Tuning a nanobody against a Paenibacillus DUF3862 protein

The target is a DUF3862 domain-containing protein from Paenibacillus, possibly just one domain of it.

Target sequence: MESPSGNTGSAEKVEITKEKYDKINNGMTYKEIIKIVGGKGETITETGEEGSDLHGIGVMYRGKGEVGASATFIFVGDKLQAKSQFGLQ

The site spans target strands that include Thr47, Thr72, Ile74, Val76 and Gln81 through Phe86, plus a loop carrying Glu49, Ser52, Asp53 and Leu54. The binder is a 125-residue nanobody with binding loops CDR1, CDR2 and CDR3.

Starting design: QVQLQESGGGLVQAGGSLRLSCAASGHTSSIDPMGWFRQAPGKEREFVGAINWRDGTTSYADSVKDRFTISRDNAKNTVYLEMNNLKPEDTAVYYCAALSIRVGPYNGLKLQFYWGQGTQVTVSS

Numbering is sequential along each chain and follows no antibody scheme. All structures and outcomes here come from computation rather than measurement. Each mutant alters the running best, initially the starting design, and is compared with it.

1. Q: Binder Gly35 in CDR1 only grazes target Leu54. Does p.Gly35Leu improve binding, or is it a liability? A: It is a large predicted liability and is dropped. No reliable bound arrangement emerges, perhaps because a leucine cannot fit where glycine has no side chain.

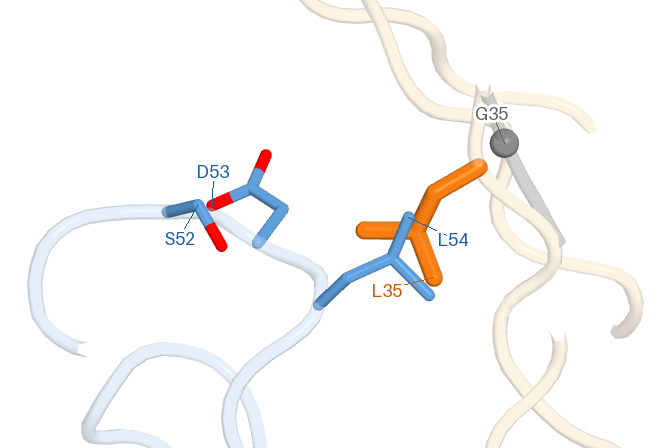
p.Gly35Leu is overlaid on the earlier pose, with the old residue gray, the new one orange and target Ser52, Asp53 and Leu54 blue. Each close-up shows one of several predicted models, with close polar atoms joined by dashes; some don't hold up in repeat predictions, and the text doesn't count them.

2. Q: In CDR3, Asn107 hydrogen-bonds to target Ser70 and Thr72, while binder Leu109 lies against target Thr72, Ile74 and Ala82 through Ser84. If we introduce p.Asn107Gly/p.Leu109Arg, should we expect the binder to improve? A: No, expect a steep decline. The mutant cannot be placed with confidence. Burying a charge against the strands may be costly, but this pair does not separate the two mutations.

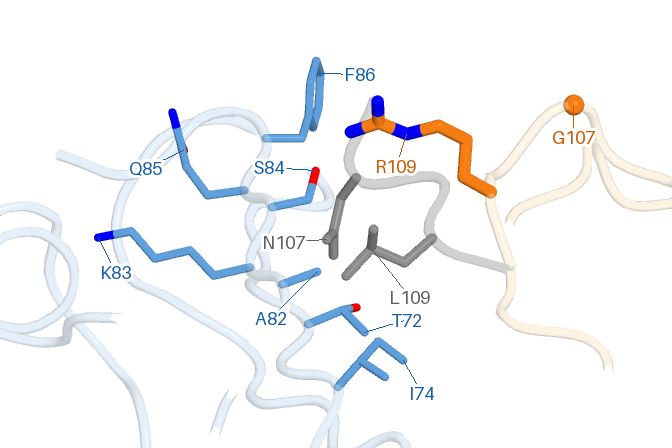
p.Asn107Gly/p.Leu109Arg is overlaid on the earlier pose near target Thr72, Ile74 and Ala82 through Phe86.

3. Q: CDR3 Leu99 contacts target Leu54, His55 and Val76, and binder Leu109 covers the strands around target Ile74. Would p.Leu99Ile/p.Leu109Lys be a gain or a loss for binding? A: A predicted loss, with the binding geometry left uncertain. Either isoleucine's branching near the backbone or lysine's charge could disturb the packing.

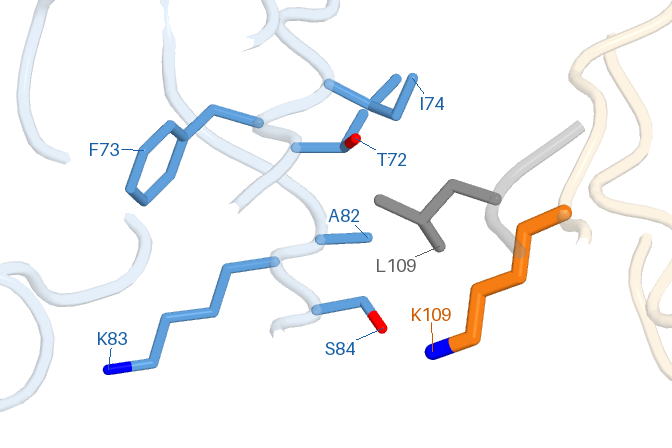
p.Leu109Lys is overlaid on the earlier pose near target Thr72, Ile74 and Ala82 through Ser84.

4. Q: CDR2 Ala50 rests against target Leu54. Does p.Ala50Gly improve binding, or is it a liability? A: Neither; it is predicted to be about neutral, and alanine stays. Glycine keeps only a faint contact with target Leu54, suggesting that the methyl group contributes little.

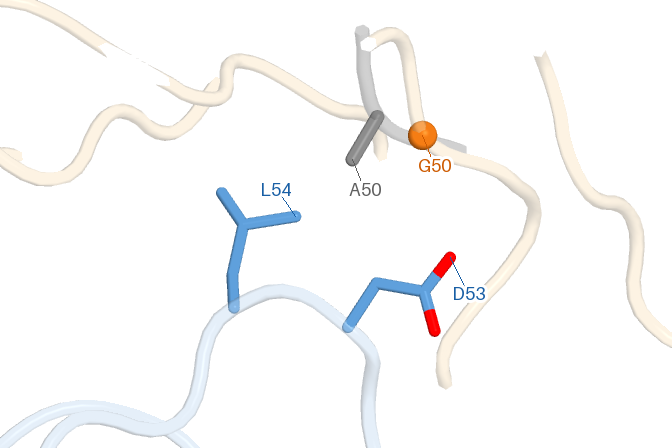
p.Ala50Gly appears beside target Asp53 and Leu54.

5. Q: CDR1 Pro33 sits against target Leu54 and Val76. If we introduce p.Pro33Phe, should we expect the binder to improve? A: Yes, improvement is expected, and this becomes the running best. Phe33 keeps both contacts and reaches target Gln81, so its broad ring probably covers this largely nonpolar patch better. Elsewhere, binder Asn107 gains a backbone hydrogen bond to target Ser84, binder Asp32 loses one to target Gln81, and binder Leu99 loses contact with target Leu54 and His55.

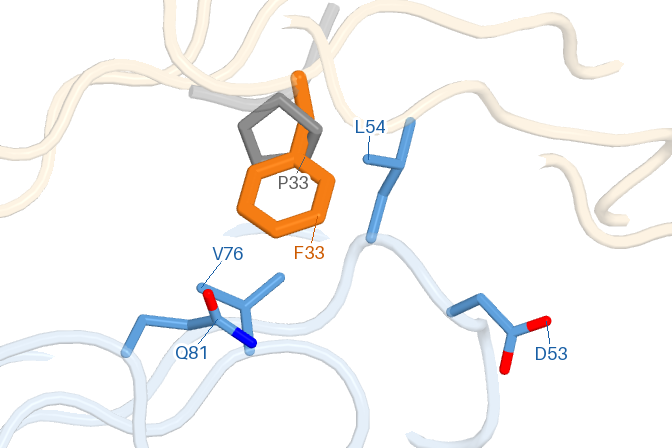
p.Pro33Phe appears with target Asp53, Leu54, Val76 and Gln81.

6. Q: CDR3 Ile101 leans on target Ile74 and Gln81. Would p.Ile101Val be a gain or a loss for binding? A: A large predicted loss. No dependable complex is obtained. Valine is just one carbon smaller, which suggests that isoleucine's exact shape matters here.

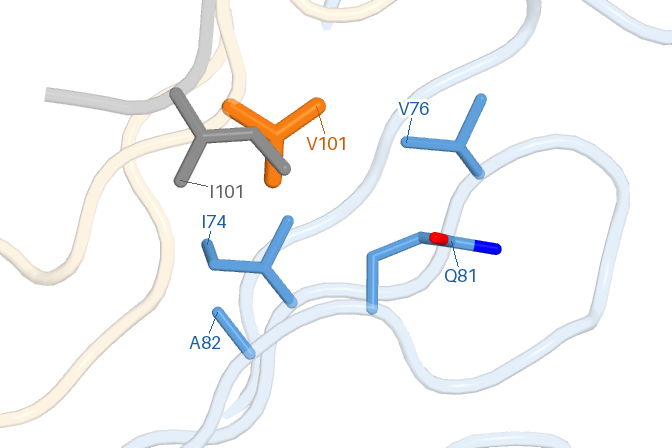
p.Ile101Val is overlaid on the earlier pose near target Ile74, Val76, Gln81 and Ala82.

7. Q: Binder Leu99 now rests on target Val76. Does p.Leu99His improve binding, or is it a liability? A: It is a severe liability in the prediction, which leaves the binder's placement unresolved. A flat, polar imidazole is probably a poor partner for valine's methyl groups.

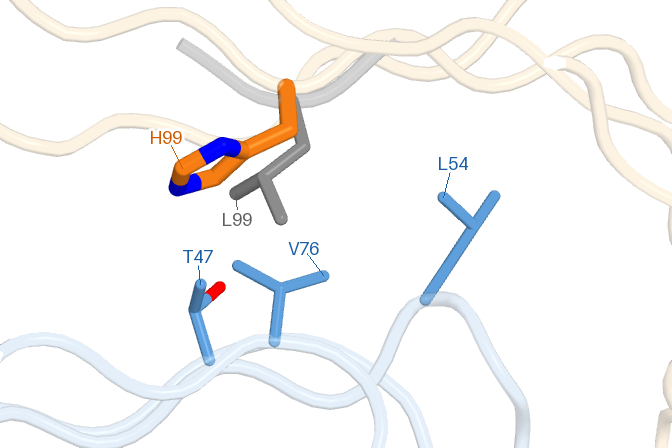
p.Leu99His is overlaid on the earlier pose near target Thr47, Leu54 and Val76.

8. Q: CDR3 Ala97 brushes target Leu54, and binder Leu99 meets target Val76. If we introduce p.Ala97Leu/p.Leu99Ile, should we expect the binder to improve? A: No, expect a large decline, with no trustworthy model of the complex. Added bulk at 97, altered branching at 99 or both may spoil the fit.

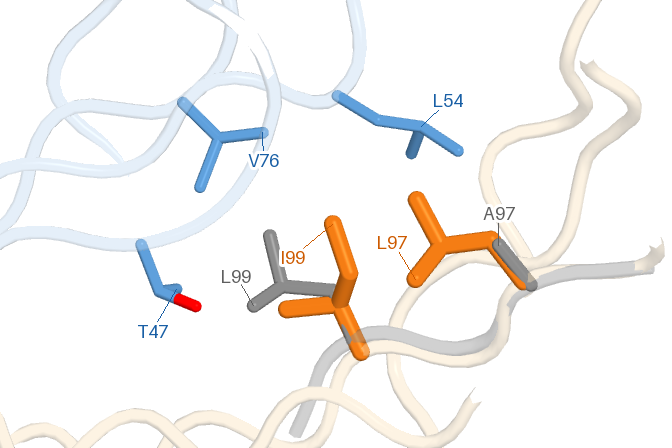
p.Ala97Leu/p.Leu99Ile is overlaid on the earlier pose near target Thr47, Leu54 and Val76.

9. Q: In the running best, neither Tyr106 nor Gln112 of CDR3 touches the target consistently. Would p.Tyr106Pro/p.Gln112Tyr be a gain or a loss for binding? A: A predicted gain, and both mutations are carried forward. Neither new residue makes a lasting contact, so contacts do not explain the result. Proline might stiffen the loop, but neither mutation can be credited alone.

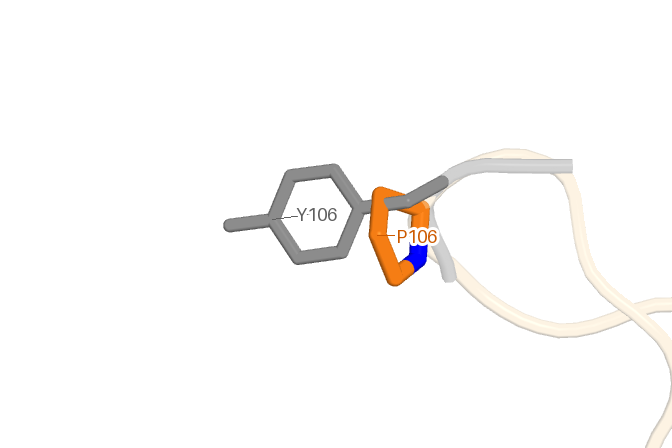
p.Tyr106Pro appears with no target residue close enough to draw.

10. Q: Binder Leu99 still contacts target Val76. Does p.Leu99Phe improve binding, or is it a liability? A: It is a major predicted liability. The ring keeps that contact and adds target Thr47, Leu54 and Gly56, but binder Phe113 loses its contact with Thr47. The larger side chain may gain its reach by crowding a useful neighbour.

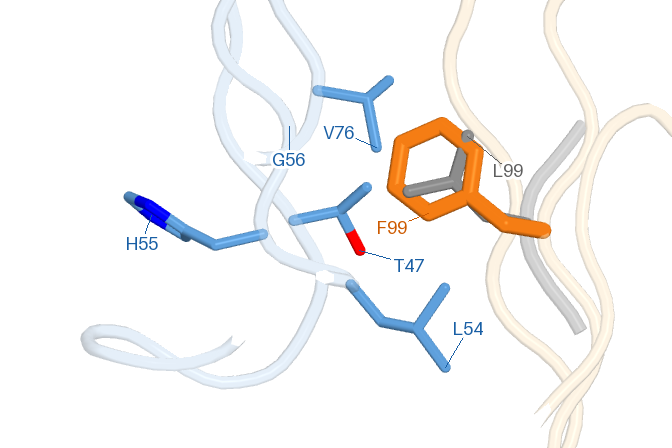
p.Leu99Phe appears with target Thr47, Leu54, His55, Gly56 and Val76.

11. Q: Binder Arg54 in CDR2 has no persistent target contact in the running best. If we introduce p.Arg54Leu, should we expect the binder to improve? A: No, expect no meaningful change; arginine stays. Leucine also finds no regular partner, although binder Ser59 gains packing against target Asp53. This side chain appears to matter little to the interface.

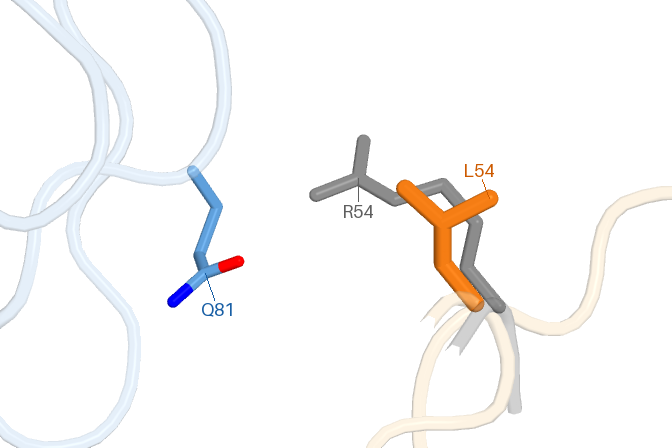
p.Arg54Leu appears near target Gln81.

12. Q: CDR2 Ser59 hydrogen-bonds to target Asp53. Would p.Ser59Tyr be a gain or a loss for binding? A: A heavy predicted loss. Tyrosine lies against Asp53 without the hydrogen bond. In the binder framework, Phe37 loses contact with target Ser52, and Arg45 loses its salt bridge to target Glu49. The bulky ring may change how this whole target loop is seated.

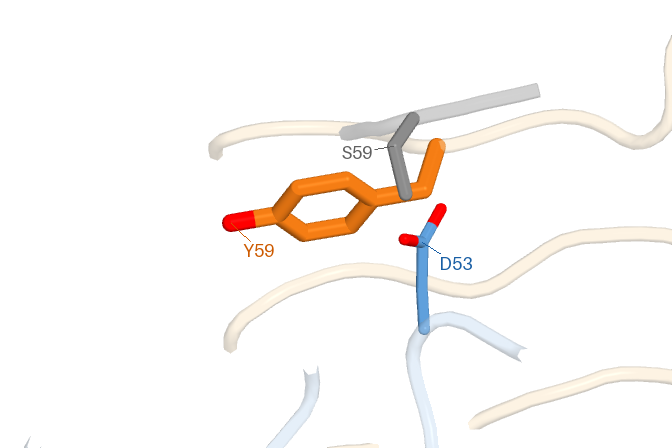
p.Ser59Tyr appears beside target Asp53.

13. Q: Binder Leu99 meets target Val76, and binder Leu109 spans target Thr72, Ile74 and Ala82 through Ser84. Does p.Leu99Tyr/p.Leu109Lys improve binding, or is it a liability? A: It is a large predicted liability, and no convincing docking results. Bulk at 99 and charge at 109 are both plausible causes.

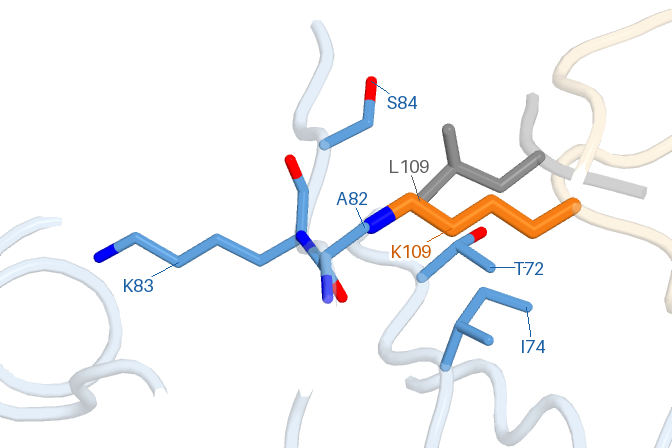
p.Leu109Lys is overlaid on the earlier pose near target Thr72, Ile74 and Ala82 through Ser84.

14. Q: CDR3 Leu111 nestles among target Thr45, Thr47, Gly56, Ile57 and Ile74, while binder Leu99 touches target Val76. If we introduce p.Leu99Ser/p.Leu111Tyr, should we expect the binder to improve? A: No, expect a sharp decline. The new contacts are too uncertain to describe. Serine may leave a gap and tyrosine may overfill its space, but their effects cannot be separated.

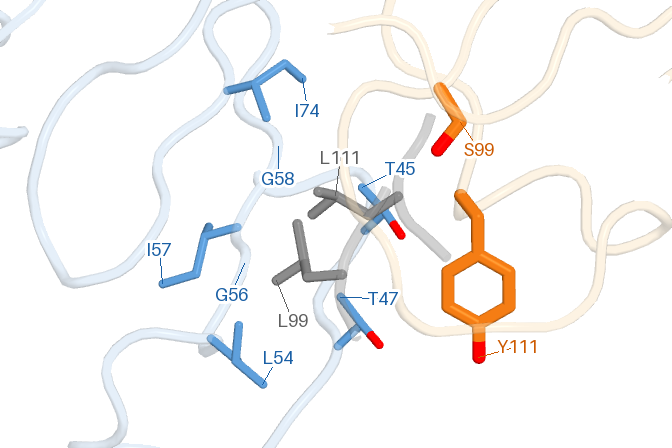
p.Leu99Ser/p.Leu111Tyr appears with target Thr45, Thr47, Leu54, Gly56, Ile57 and Ile74.

15. Q: Binder Ala50 still lies against target Leu54. Would p.Ala50Phe be a gain or a loss for binding? A: A large predicted loss, without a well-defined complex. Since glycine is tolerated in mutant 4, this position probably has room only for small residues.

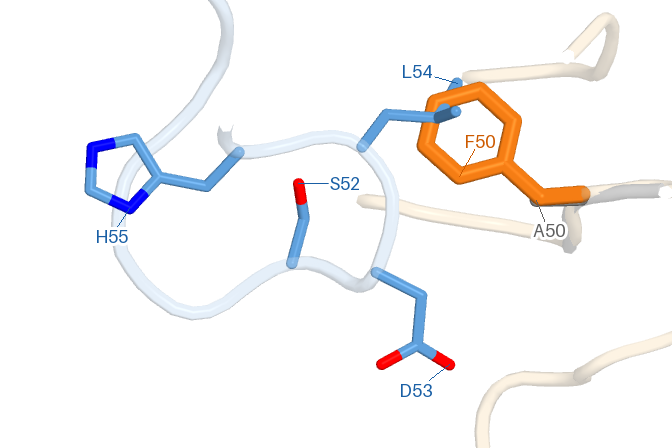
p.Ala50Phe is overlaid on the earlier pose near target Ser52 through His55.

16. Q: Binder Gly35 remains in faint contact with target Leu54. Does p.Gly35Asp improve binding, or is it a liability? A: It is a serious predicted liability, and the binder finds no clear placement. Nonpolar leucine and charged aspartate both fare badly here, making lack of space the simplest inference.

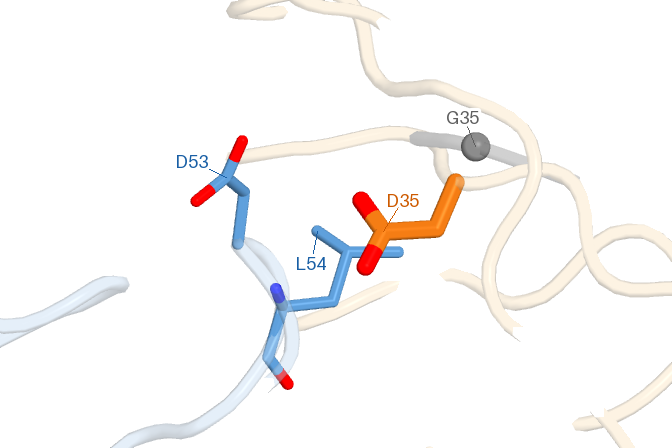
p.Gly35Asp is overlaid on the earlier pose near target Asp53 and Leu54.

17. Q: In the running best, binder Asn107 only skims target Ser84, Gln85 and Phe86. If we introduce p.Asn107Gly, should we expect the binder to improve? A: Yes, improvement is expected, and this becomes the running best. The Gly107 backbone hydrogen-bonds to both the backbone and side chain of target Thr72, while binder Pro106 settles against target Phe86. Glycine probably lets the loop approach the strand more closely. This casts suspicion on p.Leu109Arg in mutant 2, although the surrounding sequence differs.

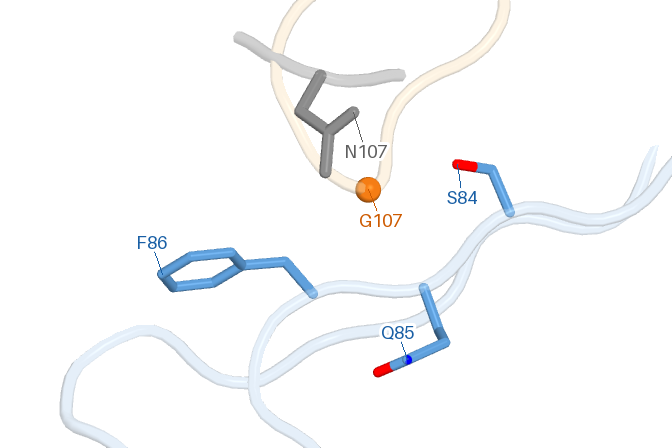
p.Asn107Gly appears near target Ser84, Gln85 and Phe86, with the old binder overlaid on the new pose.

18. Q: Binder Ser59 and Gly107 hydrogen-bond to target Asp53 and Thr72, respectively. Would p.Ser59Arg/p.Gly107Ser be a gain or a loss for binding? A: A large predicted loss. Arg59 forms a salt bridge with Asp53, but Ser107 merely grazes Thr72, and binder Pro106 leaves target Phe86. A side chain at 107 may block the loop's approach, though bulk at 59 could also contribute.

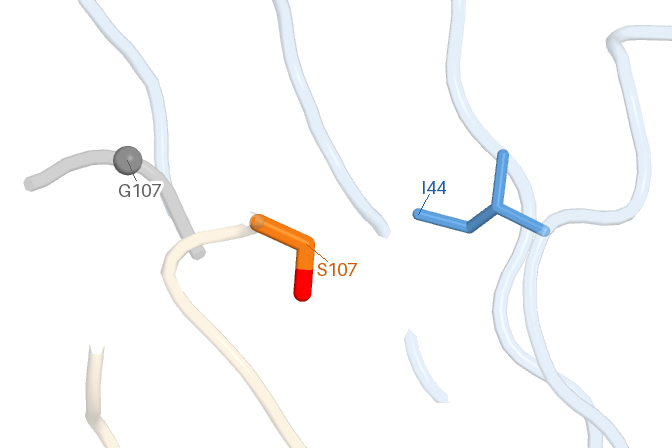
p.Gly107Ser appears near target Ile44, with the old binder overlaid on the new pose.

19. Q: Binder Ile101 contacts target Ile74 and Gln81. Does p.Ile101Leu improve binding, or is it a liability? A: It is a large predicted liability. Leucine keeps the Ile74 contact but loses Gln81, and binder Pro106 loses target Phe86. Together with valine's result, this suggests that both size and branching matter.

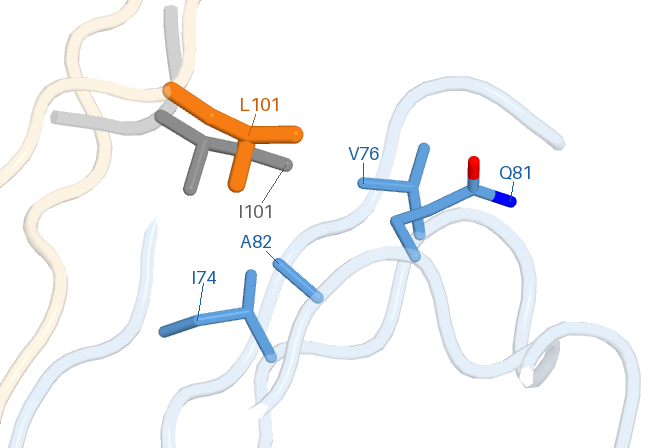
p.Ile101Leu appears with target Ile74, Val76, Gln81 and Ala82.

The overall best is mutant 17, which carries p.Pro33Phe/p.Tyr106Pro/p.Asn107Gly/p.Gln112Tyr. It is predicted to be far better than the starting design, with a confidently modelled interface.

Final design: QVQLQESGGGLVQAGGSLRLSCAASGHTSSIDFMGWFRQAPGKEREFVGAINWRDGTTSYADSVKDRFTISRDNAKNTVYLEMNNLKPEDTAVYYCAALSIRVGPPGGLKLYFYWGQGTQVTVSS

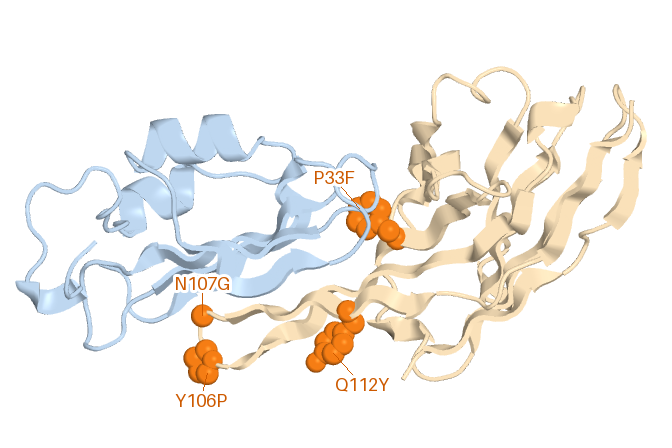
The final complex shows the target in pale blue, the binder in pale orange and the side chains that differ from the start as orange spheres.

Against this target, the predictions favor a closely fitted nonpolar core. An aromatic Phe33 on the binder covers target Leu54, Val76 and Gln81. In CDR3, Leu99 meets target Val76, while Ile101, Leu109 and Leu111 surround target Ile74. Shape appears to count as much as hydrophobicity: neither valine nor leucine substitutes for Ile101, and every mutant replacing Leu99 fares worse. Binder Phe37, Phe47, Phe113 and Trp115 add packing around the target loop, and binder Arg45 pairs with target Glu49, though these positions are untested.

The predictions also favor small residues where the chains come close: binder Gly35 and alanine or glycine at 50 beside target Leu54, Ser59 for its hydrogen bond to target Asp53, and Gly107 for backbone bonding to target Thr72, with neighbouring binder Pro106 against target Phe86. They argue against bulk at binder positions 35, 50 and 59 and rings at 99. On the weaker evidence of paired mutations, they also discourage positive charge at 109, tyrosine at 111 and serine at 107.